Engineer: Let's begin with the two chains. What are we looking at?

Analyst: The target is a DUF306 domain-containing protein from Aeromicrobium, possibly one domain of a longer chain, and the binder is a 63-residue minibinder.

Target sequence: MVVALVVGTALAVGGCQGGSSHPAPSASSSPPTAHDATRAEVVGLWTAGRSSSRLPVQVELRADGGVSGSDGCNSFSGRRWSLDGDRVRLRGAPLTSLVACSTVPGQWLSESSSFRVEEGRLVALDRRHEPLGSLSRTSS

Starting binder sequence: MKILVIEILPARSYREGREVANEIRRRLGRHGVTPTSVLLSRDSEDDPIYKVIAVYWAEEPIQ

Modelled complex:
């Protein structure tokens, strides 16, 4: 009936965002090919598996540009994706449930800001473009 | 008579958002209230401030 809004005190000032949008490729044992990703390489369901968690650790990048998924405990949606070179950029107002779980095996996925496309994998990146974890295409 | 209350509190990270949500649940629980939902949102990927949004029914906002 009547909606009352209770607004807590404002102003926790967040962290700083430093660093470049495009970190240099790392020299490692098998660096990925440095070329543009295609939508066909990106659209689909990507998973980091599922242990005894409430939900799987996964993200779906839909052909219509939508993003949804779960981090093992909570689901998220509301963002959209686009390609920029080998990067999947995320935009929009993310919305995540906050069910209480003792463990959140995919918390790194909920904290990711973008992905880097590497043959058969998505590497989740934080706001500083540092890797947080990776996902593989599901076979189904 | 109950009203729908919407609380919005800031958080600096996803982890802090979970902590804020837990504190909200503890506070409401002391009054016998379970929130209908608790959500975490940001206005954009560039916004450093998350919003924890809790929705519950009560006769008045719970302090």
């Amino acid at each position: 009936m009547v909606v009352a809004l209770v607004v807590g005190t404002a102003l926790a000032v967040g962290g700083c965002q430093g660093g470049s949008s495009h970190p240099a490729p790392s020299a490692s044992s098998s660096p990925p090919t440095a070329h543009d990703a295609t939508r066909a390489e990106v659209v689909g369901l990507w998973t980091a598996g599922r242990s005894s968690s409430r939900l799987p650790v996964q993200v779906e990048l839909r052909a219509d540009g939508g993003v949804s998924g779960s981090d093992g405990c909570n689901s998220f949606s509301g963002r959209r994706w686009s390609l920029d070179g080998d990067r999947v950029r995320l935009r929009g107002a993310p919305l995540t449930s906050l069910v209480a779980c003792s463990t959140v095996p995919g918390q790194w996925l909920s904290e990711s800001s973008s992905f880097r496309v590497e043959e058969g994998r998505l590497v989740a990146l934080d706001r500083r473009h540092e890797p947080l974890g990776s996902l593989s295409r599901t076979s189904s | 008579m109950k009203i729908l209350v919407i609380e919005i509190l800031p958080a600096r990270s996803y982890r802090e958002g979970r902590e804020v949500a837990n504190e909200i649940r503890r506070r409401l629980g002391r009054h016998g209230v379970t929130p209908t939902s608790v959500l975490l949102s940001r206005d954009s990927e560039d916004d450093p401030i998350y919003k924890v949004i809790a929705v519950y029914w009560a006769e008045e906002p719970i302090q």

Engineer: Where do they meet?

Analyst: The target offers its first strand (Met1 to Leu5), the stretch from Leu90 to Val104, and a helix carrying Gln107, Ser110 and Glu111. Against these the binder sets three elements. Its first strand pairs by backbone with target Ala4 through Ile6. Its first helix presents Tyr14, Arg18, Ala21 and Arg25. Its second strand pairs by backbone with target Leu98 and Thr96 through Val38 and Leu40, and leads into a loop holding Arg42 and Glu45. The structures and the outcomes we discuss are all computed; no experiment has tested any of them.

Engineer: First step: binder Gly17→Leu, on the first helix. Is the variant a stronger binder?

Analyst: No, it's predicted to be much weaker, so the starting design remains the working design. Gly17 makes only slight contact with target Leu98. With leucine, the model no longer places the binder reliably, so there are no new contacts to read. The added bulk may be poorly tolerated here.

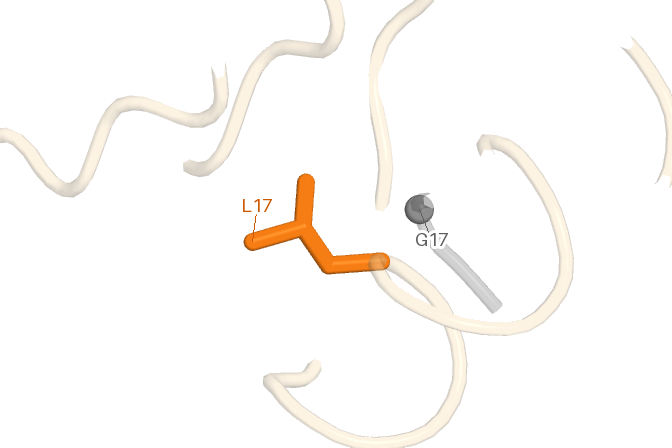
Close-up of Gly17→Leu, with the old side chain gray and the new one orange; target residues would be blue, but none is close enough to be drawn. In every panel, a dashed line is a polar contact in that particular model; the text goes by what most predictions agree on, which may be fewer bonds.

Engineer: Next, a double substitution: Arg25→Lys on the helix with Leu39→Lys on the second strand. In which direction does the pair push binding?

Analyst: Sharply downward, by prediction, and it is not kept. Arg25 hydrogen-bonds to the backbone of target Leu98, and Leu39 rests against target Leu95. The variant has no trustworthy pose. Lys39 would put a charge beside a greasy leucine, a plausible cost, but the step can't separate the two changes.

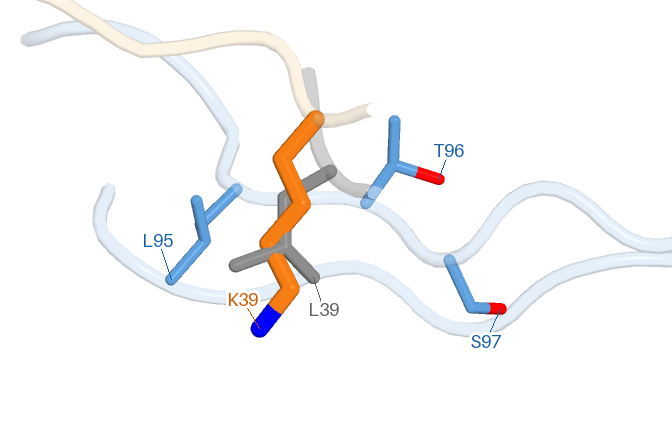
Close-up of Leu39→Lys, with target Leu95, Thr96 and Ser97.

Engineer: Quick question: does Arg18→Ser, also on the helix, make the binder bind the target better?

Analyst: No, it is predicted to bind worse, and the working design stands. Arg18 hydrogen-bonds to target Gln107 and to the backbone of Cys101, and lies against Val104. Serine is short and uncharged, so it probably can't replace that reach. The model settles on no dependable pose for it.

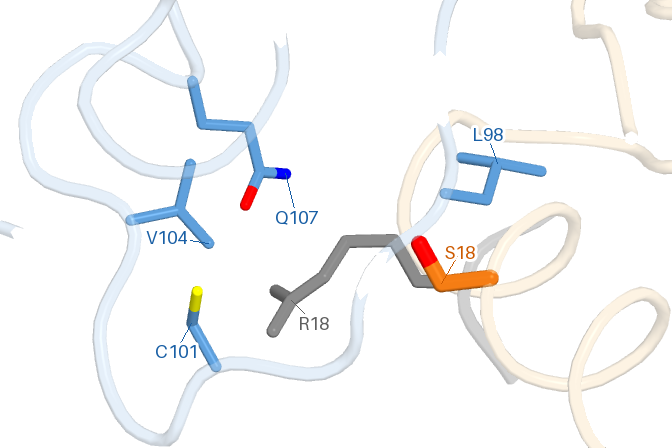
Close-up of Arg18→Ser, with target Leu98, Cys101, Val104 and Gln107.

Engineer: Would Tyr14→Asp, near the start of the helix, leave the binder binding any differently from the working design?

Analyst: Yes, more weakly, the model expects, so Tyr14 stays. The tyrosine hydrogen-bonds to target Asp71 and covers Gln107, Ser110 and Glu111. Aspartate loses the aromatic ring and brings a negative charge towards two target acids, Asp71 and Glu111, which likely repel it. Its pose is too uncertain to show replacement contacts.

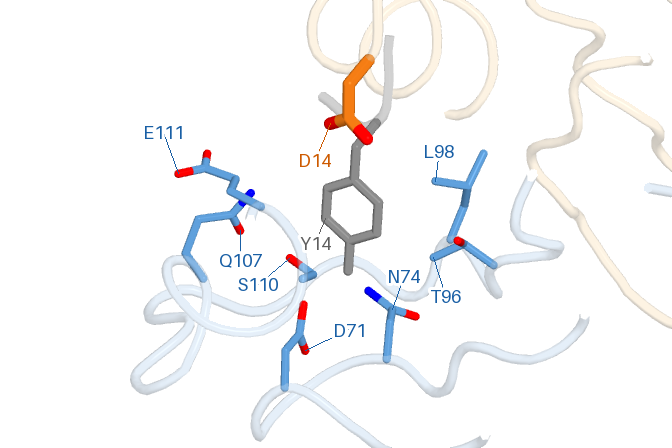
Close-up of Tyr14→Asp, with target Asp71, Asn74, Thr96, Leu98, Gln107, Ser110 and Glu111.

Engineer: What does Arg25→Gly, combined with Ser41→Ala on the second strand, do to the strength of the complex?

Analyst: It weakens it greatly, according to the prediction, and is dropped. Both original side chains hydrogen-bond to target backbone: Arg25 to Leu98, Ser41 to Pro94. Neither glycine nor alanine has a polar side chain to do that, which may explain the fall. The pose is unreliable, and the two losses can't be weighed separately.

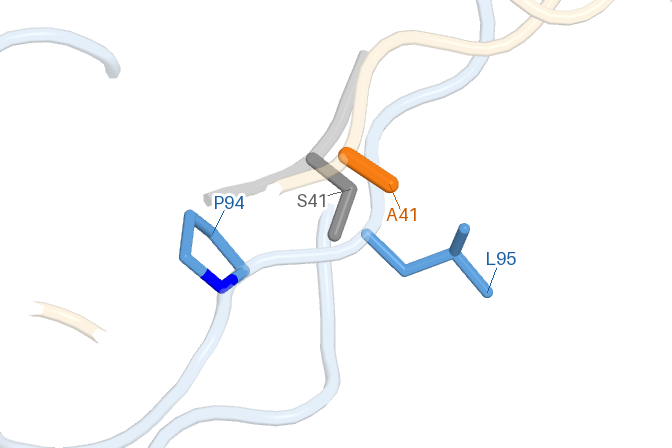
Close-up of Ser41→Ala, with target Pro94 and Leu95.

Engineer: Glu45 sits in the loop after the second strand. Is the binder improved by Glu45→Asn?

Analyst: It appears so, and by a large predicted margin; Asn45 joins the working design. Glu45 lies against target Arg91, and its backbone hydrogen-bonds to Arg127. Asn45 instead hydrogen-bonds to Arg79 and to the backbone of Leu90 and Ser113, pairs by backbone with Gly92, and packs against Arg79, Leu90 and Arg91. A small neutral amide seems to suit this polar corner better than the acid, even with arginines nearby.

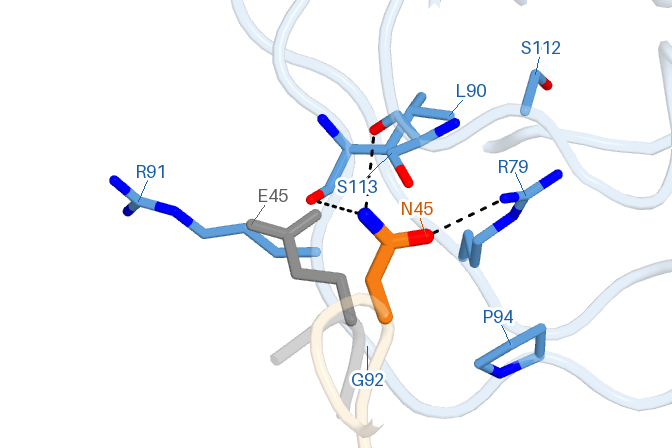
Close-up of Glu45→Asn, with target Arg79, Leu90, Arg91, Gly92, Pro94, Ser112 and Ser113.

Engineer: With Asn45 in place, take Arg18→Tyr together with Arg42→Ile, in the loop. Is that variant a stronger binder?

Analyst: No, it's predicted to be far weaker, and neither change is carried forward. Arg18 still bonds to the backbone of Cys101 and touches Val104. Arg42 packs on target Pro94 and pairs with it by backbone, despite sitting near the like-charged Arg79. The variant's placement is not credible enough to compare. Losing the positive charge at 18 may hurt, but the change at 42 clouds that reading.

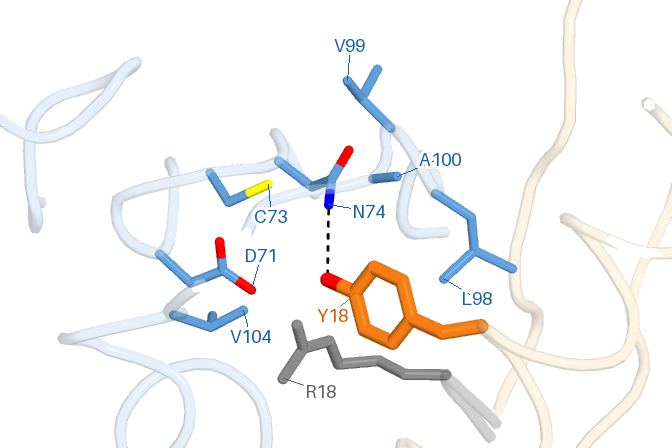
Close-up of Arg18→Tyr, with target Asp71, Cys73, Asn74, Leu98, Val99, Ala100 and Val104.

Engineer: In which direction does Asn22→Leu, on the helix, push binding?

Analyst: Nowhere much, by prediction; Asn22 is retained. Both asparagine and leucine only graze target Ala100. With so little contact before or after, the side chain here probably matters little to the interface.

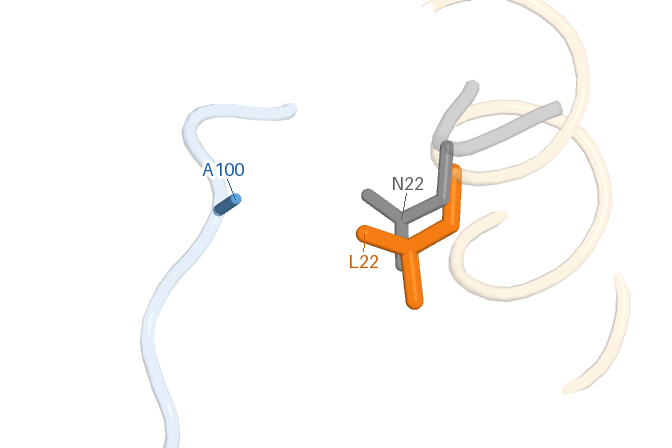
Close-up of Asn22→Leu, with target Ala100.

Engineer: Now Leu39→Asn on the second strand, with Glu59→Asp in a distant loop. Does the pair make the binder bind the target better?

Analyst: Yes, predicted binding goes up, and both substitutions enter the working design. Asn39 still packs against target Leu95, as Leu39 did, and residue 59 has no lasting target contact in either form. The contacts therefore don't explain the gain, nor show which change earns it.

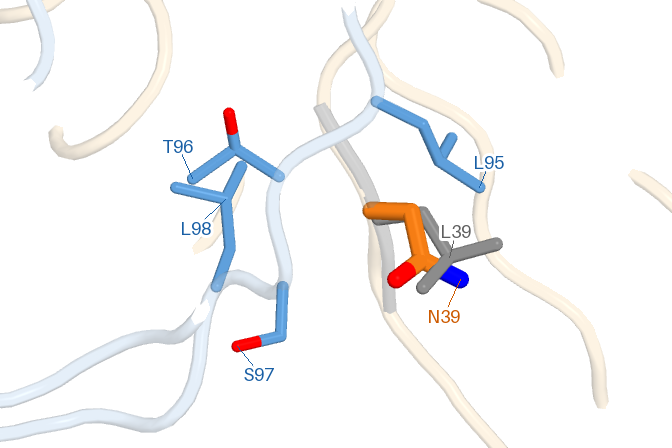
Close-up of Leu39→Asn, with target Leu95, Thr96, Ser97 and Leu98.

Engineer: Would Leu40→Gly plus Arg42→Leu leave the binder binding any differently from that design?

Analyst: Yes, much more weakly in the model, so both are rejected. Gly40 keeps its backbone pairing with target Thr96 but loses the packing on Leu98. Leu42 keeps both its pairing with Pro94 and its packing there. Elsewhere, Arg18 loses its bond to the Cys101 backbone and Asn45 its contacts with Arg79. The missing greasy side chain at 40 is a likely contributor, though the pair isn't separated.

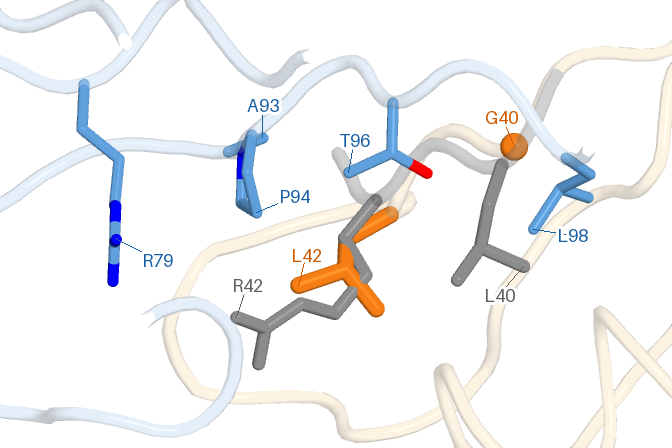
Close-up of Leu40→Gly and Arg42→Leu, with target Arg79, Ala93, Pro94, Thr96 and Leu98.

Engineer: Back to the helix. What does Arg18→Asn do to the strength of the complex?

Analyst: It weakens it severely, the prediction says, and Arg18 stays. The arginine reaches target Gln107, Val104 and the Cys101 backbone. Asparagine is polar but shorter and uncharged, so polarity alone seems insufficient. No firm pose emerges for the variant.

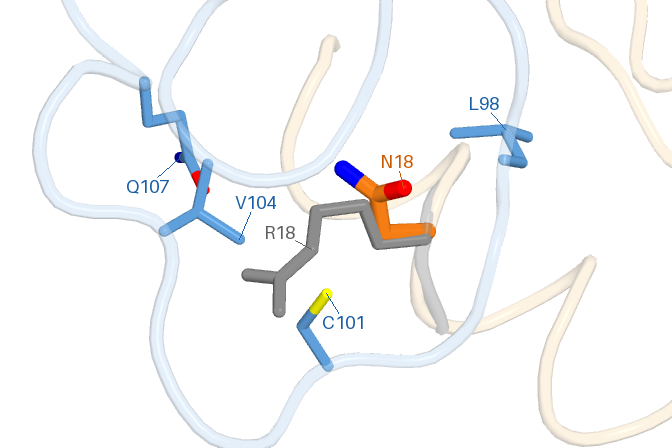
Close-up of Arg18→Asn, the variant laid onto the earlier design's pose, with target Leu98, Cys101, Val104 and Gln107.

Engineer: Is the binder improved by Lys2→Leu, close to its start?

Analyst: It appears so: binding is predicted to be stronger, and Leu2 is carried forward. Neither lysine nor leucine holds a steady contact with the target, so the interface offers no explanation. An effect within the binder itself is possible, but unshown.

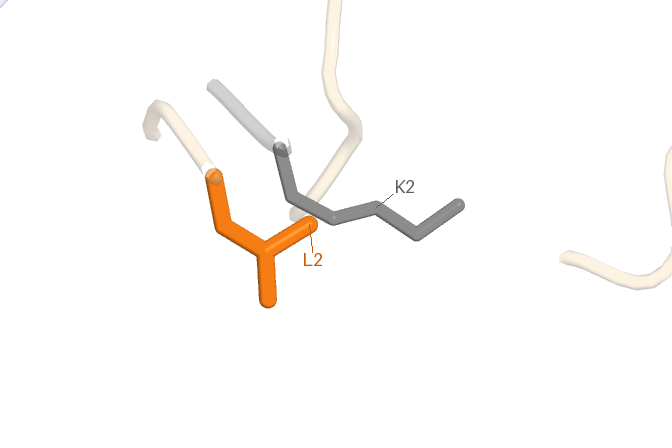
Close-up of Lys2→Leu; no target residue is close enough to be drawn.

Engineer: Position 39 is now asparagine. Is the Asn39→Gln variant a stronger binder?

Analyst: No, it's a much weaker one by prediction, and Asn39 remains. Glutamine has the same amide on a longer chain and still packs on target Leu95. The visible losses are at Tyr14, which gives up its hydrogen bond to Asn74 and its packing on Asp71 and Leu98. How a change at 39 leads to that isn't clear from the contacts.

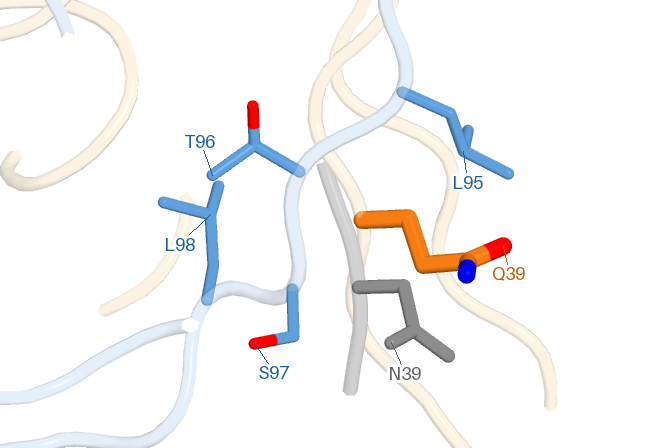
Close-up of Asn39→Gln, with target Leu95, Thr96, Ser97 and Leu98.

Engineer: In which direction does the double substitution Tyr14→Ala and Leu40→Ala push binding?

Analyst: Steeply downward, the model predicts, so the working design is unchanged. Tyr14 now hydrogen-bonds to target Asp71 and Asn74 and packs across Leu98, Gln107, Ser110 and Glu111, while Leu40 covers Leu98. Alanine is too small to fill either role, a reasonable explanation, though the shares are unknown. The model offers no pose worth trusting.

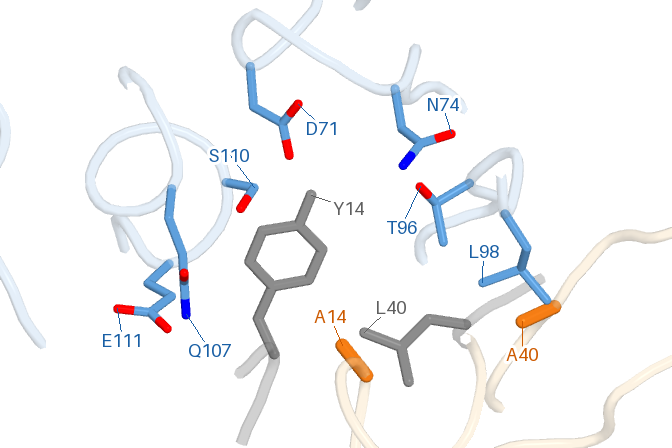
Close-up of Tyr14→Ala and Leu40→Ala, with target Asp71, Asn74, Thr96, Leu98, Gln107, Ser110 and Glu111.

Engineer: Does Pro48→Asp, in the loop beyond Asn45, make the binder bind the target better?

Analyst: No, it is predicted to bind far worse, and Pro48 is kept. Both residues only brush target Arg127, so the opposite charge brings no visible benefit. Tyr14 again loses its bond to Asn74 and its packing on Asp71 and Leu98. The local contacts don't say why.

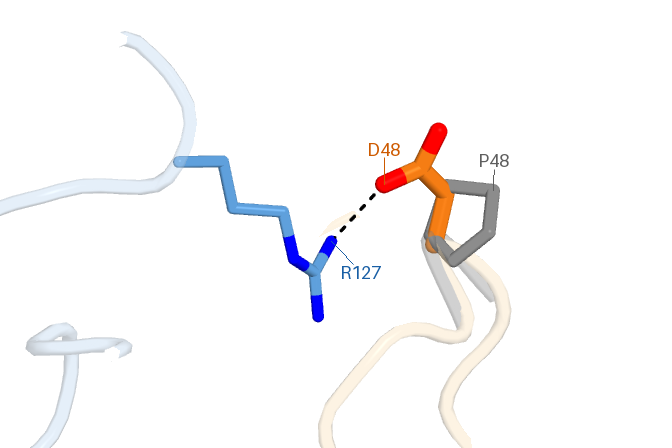
Close-up of Pro48→Asp, with target Arg127.

Engineer: Would Tyr50→Gly, on the third strand, leave the binder binding any differently from the working design?

Analyst: Yes, more strongly, by prediction, and Gly50 is adopted. Neither residue touches the target steadily. The gains lie elsewhere: Tyr14 now also packs on target Thr96, and Pro48 on Arg127. Removing a bulky ring may let nearby parts settle differently, but that is a guess.

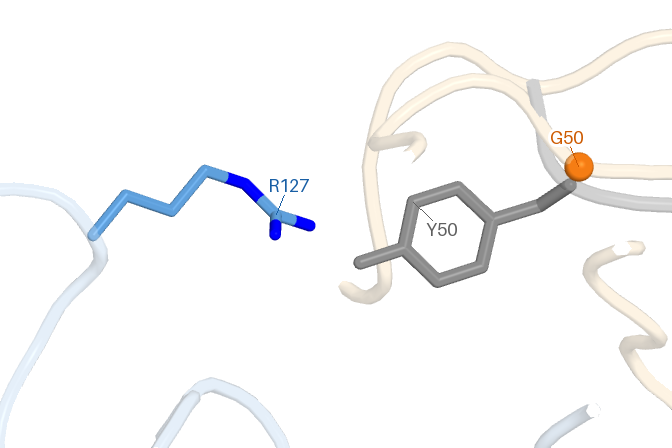
Close-up of Tyr50→Gly, with target Arg127.

Engineer: And Pro61→Ala, near the binder's end: what does it do to the strength of the complex?

Analyst: Nothing notable is predicted, so Pro61 stays. Proline packs on target Val2, and alanine makes no steady contact. That small greasy touch appears dispensable.

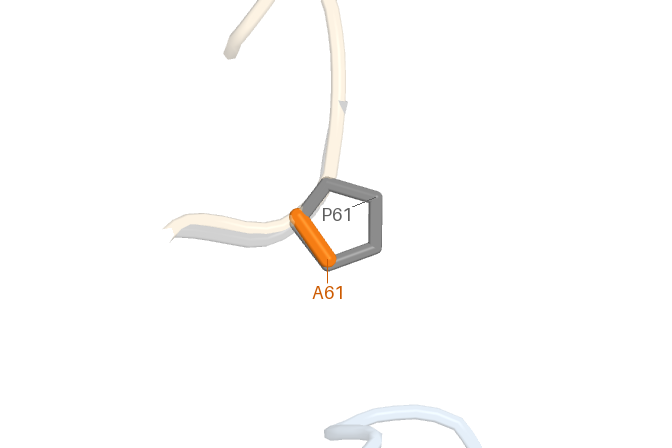
Close-up of Pro61→Ala, the old binder laid onto the new pose; no target residue is close enough to be drawn.

Engineer: Which design comes out best overall?

Analyst: The one with Lys2→Leu, Leu39→Asn, Glu45→Asn, Tyr50→Gly and Glu59→Asp. It is predicted to bind far more strongly than the start.

Final binder sequence: MLILVIEILPARSYREGREVANEIRRRLGRHGVTPTSVNLSRDSNDDPIGKVIAVYWADEPIQ

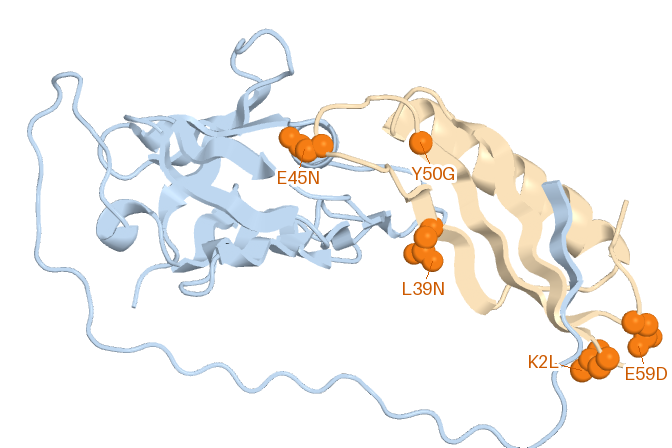
The whole final complex, target pale blue and binder pale orange, with the side chains that differ from the start as orange spheres.

Engineer: So what does this target want from a binder?

Analyst: The predictions favor a few well-chosen side chains on a backbone-paired frame. On the helix, position 14 wants a tyrosine, aromatic and able to hydrogen-bond, facing Asp71, Asn74 and the Gln107 to Glu111 helix; an acid fares badly there, as does alanine in a paired change. Position 18 wants arginine: serine and asparagine both lose, and tyrosine fails alongside another change. Arg25 looks worth keeping for its bond to the Leu98 backbone, though it was only changed in pairs.

On the second strand, backbone pairing with Leu98 and Thr96 holds the edge, and a greasy leucine at 40 appears useful against Leu98, again judged only from pairs. Position 39 is particular: asparagine does well, while glutamine loses heavily despite the same chemistry. In the loop, asparagine at 45 is the clearest gain, bonding with Arg79 and nearby backbone.

Engineer: And what should a designer avoid?

Analyst: Bulk at Gly17, an acid at Pro48, and short replacements for Arg18. Positions 22 and 61 seem tolerant. The gains at 2 and 50 come without direct target contact, so they're worth remembering, but not as rules about the interface.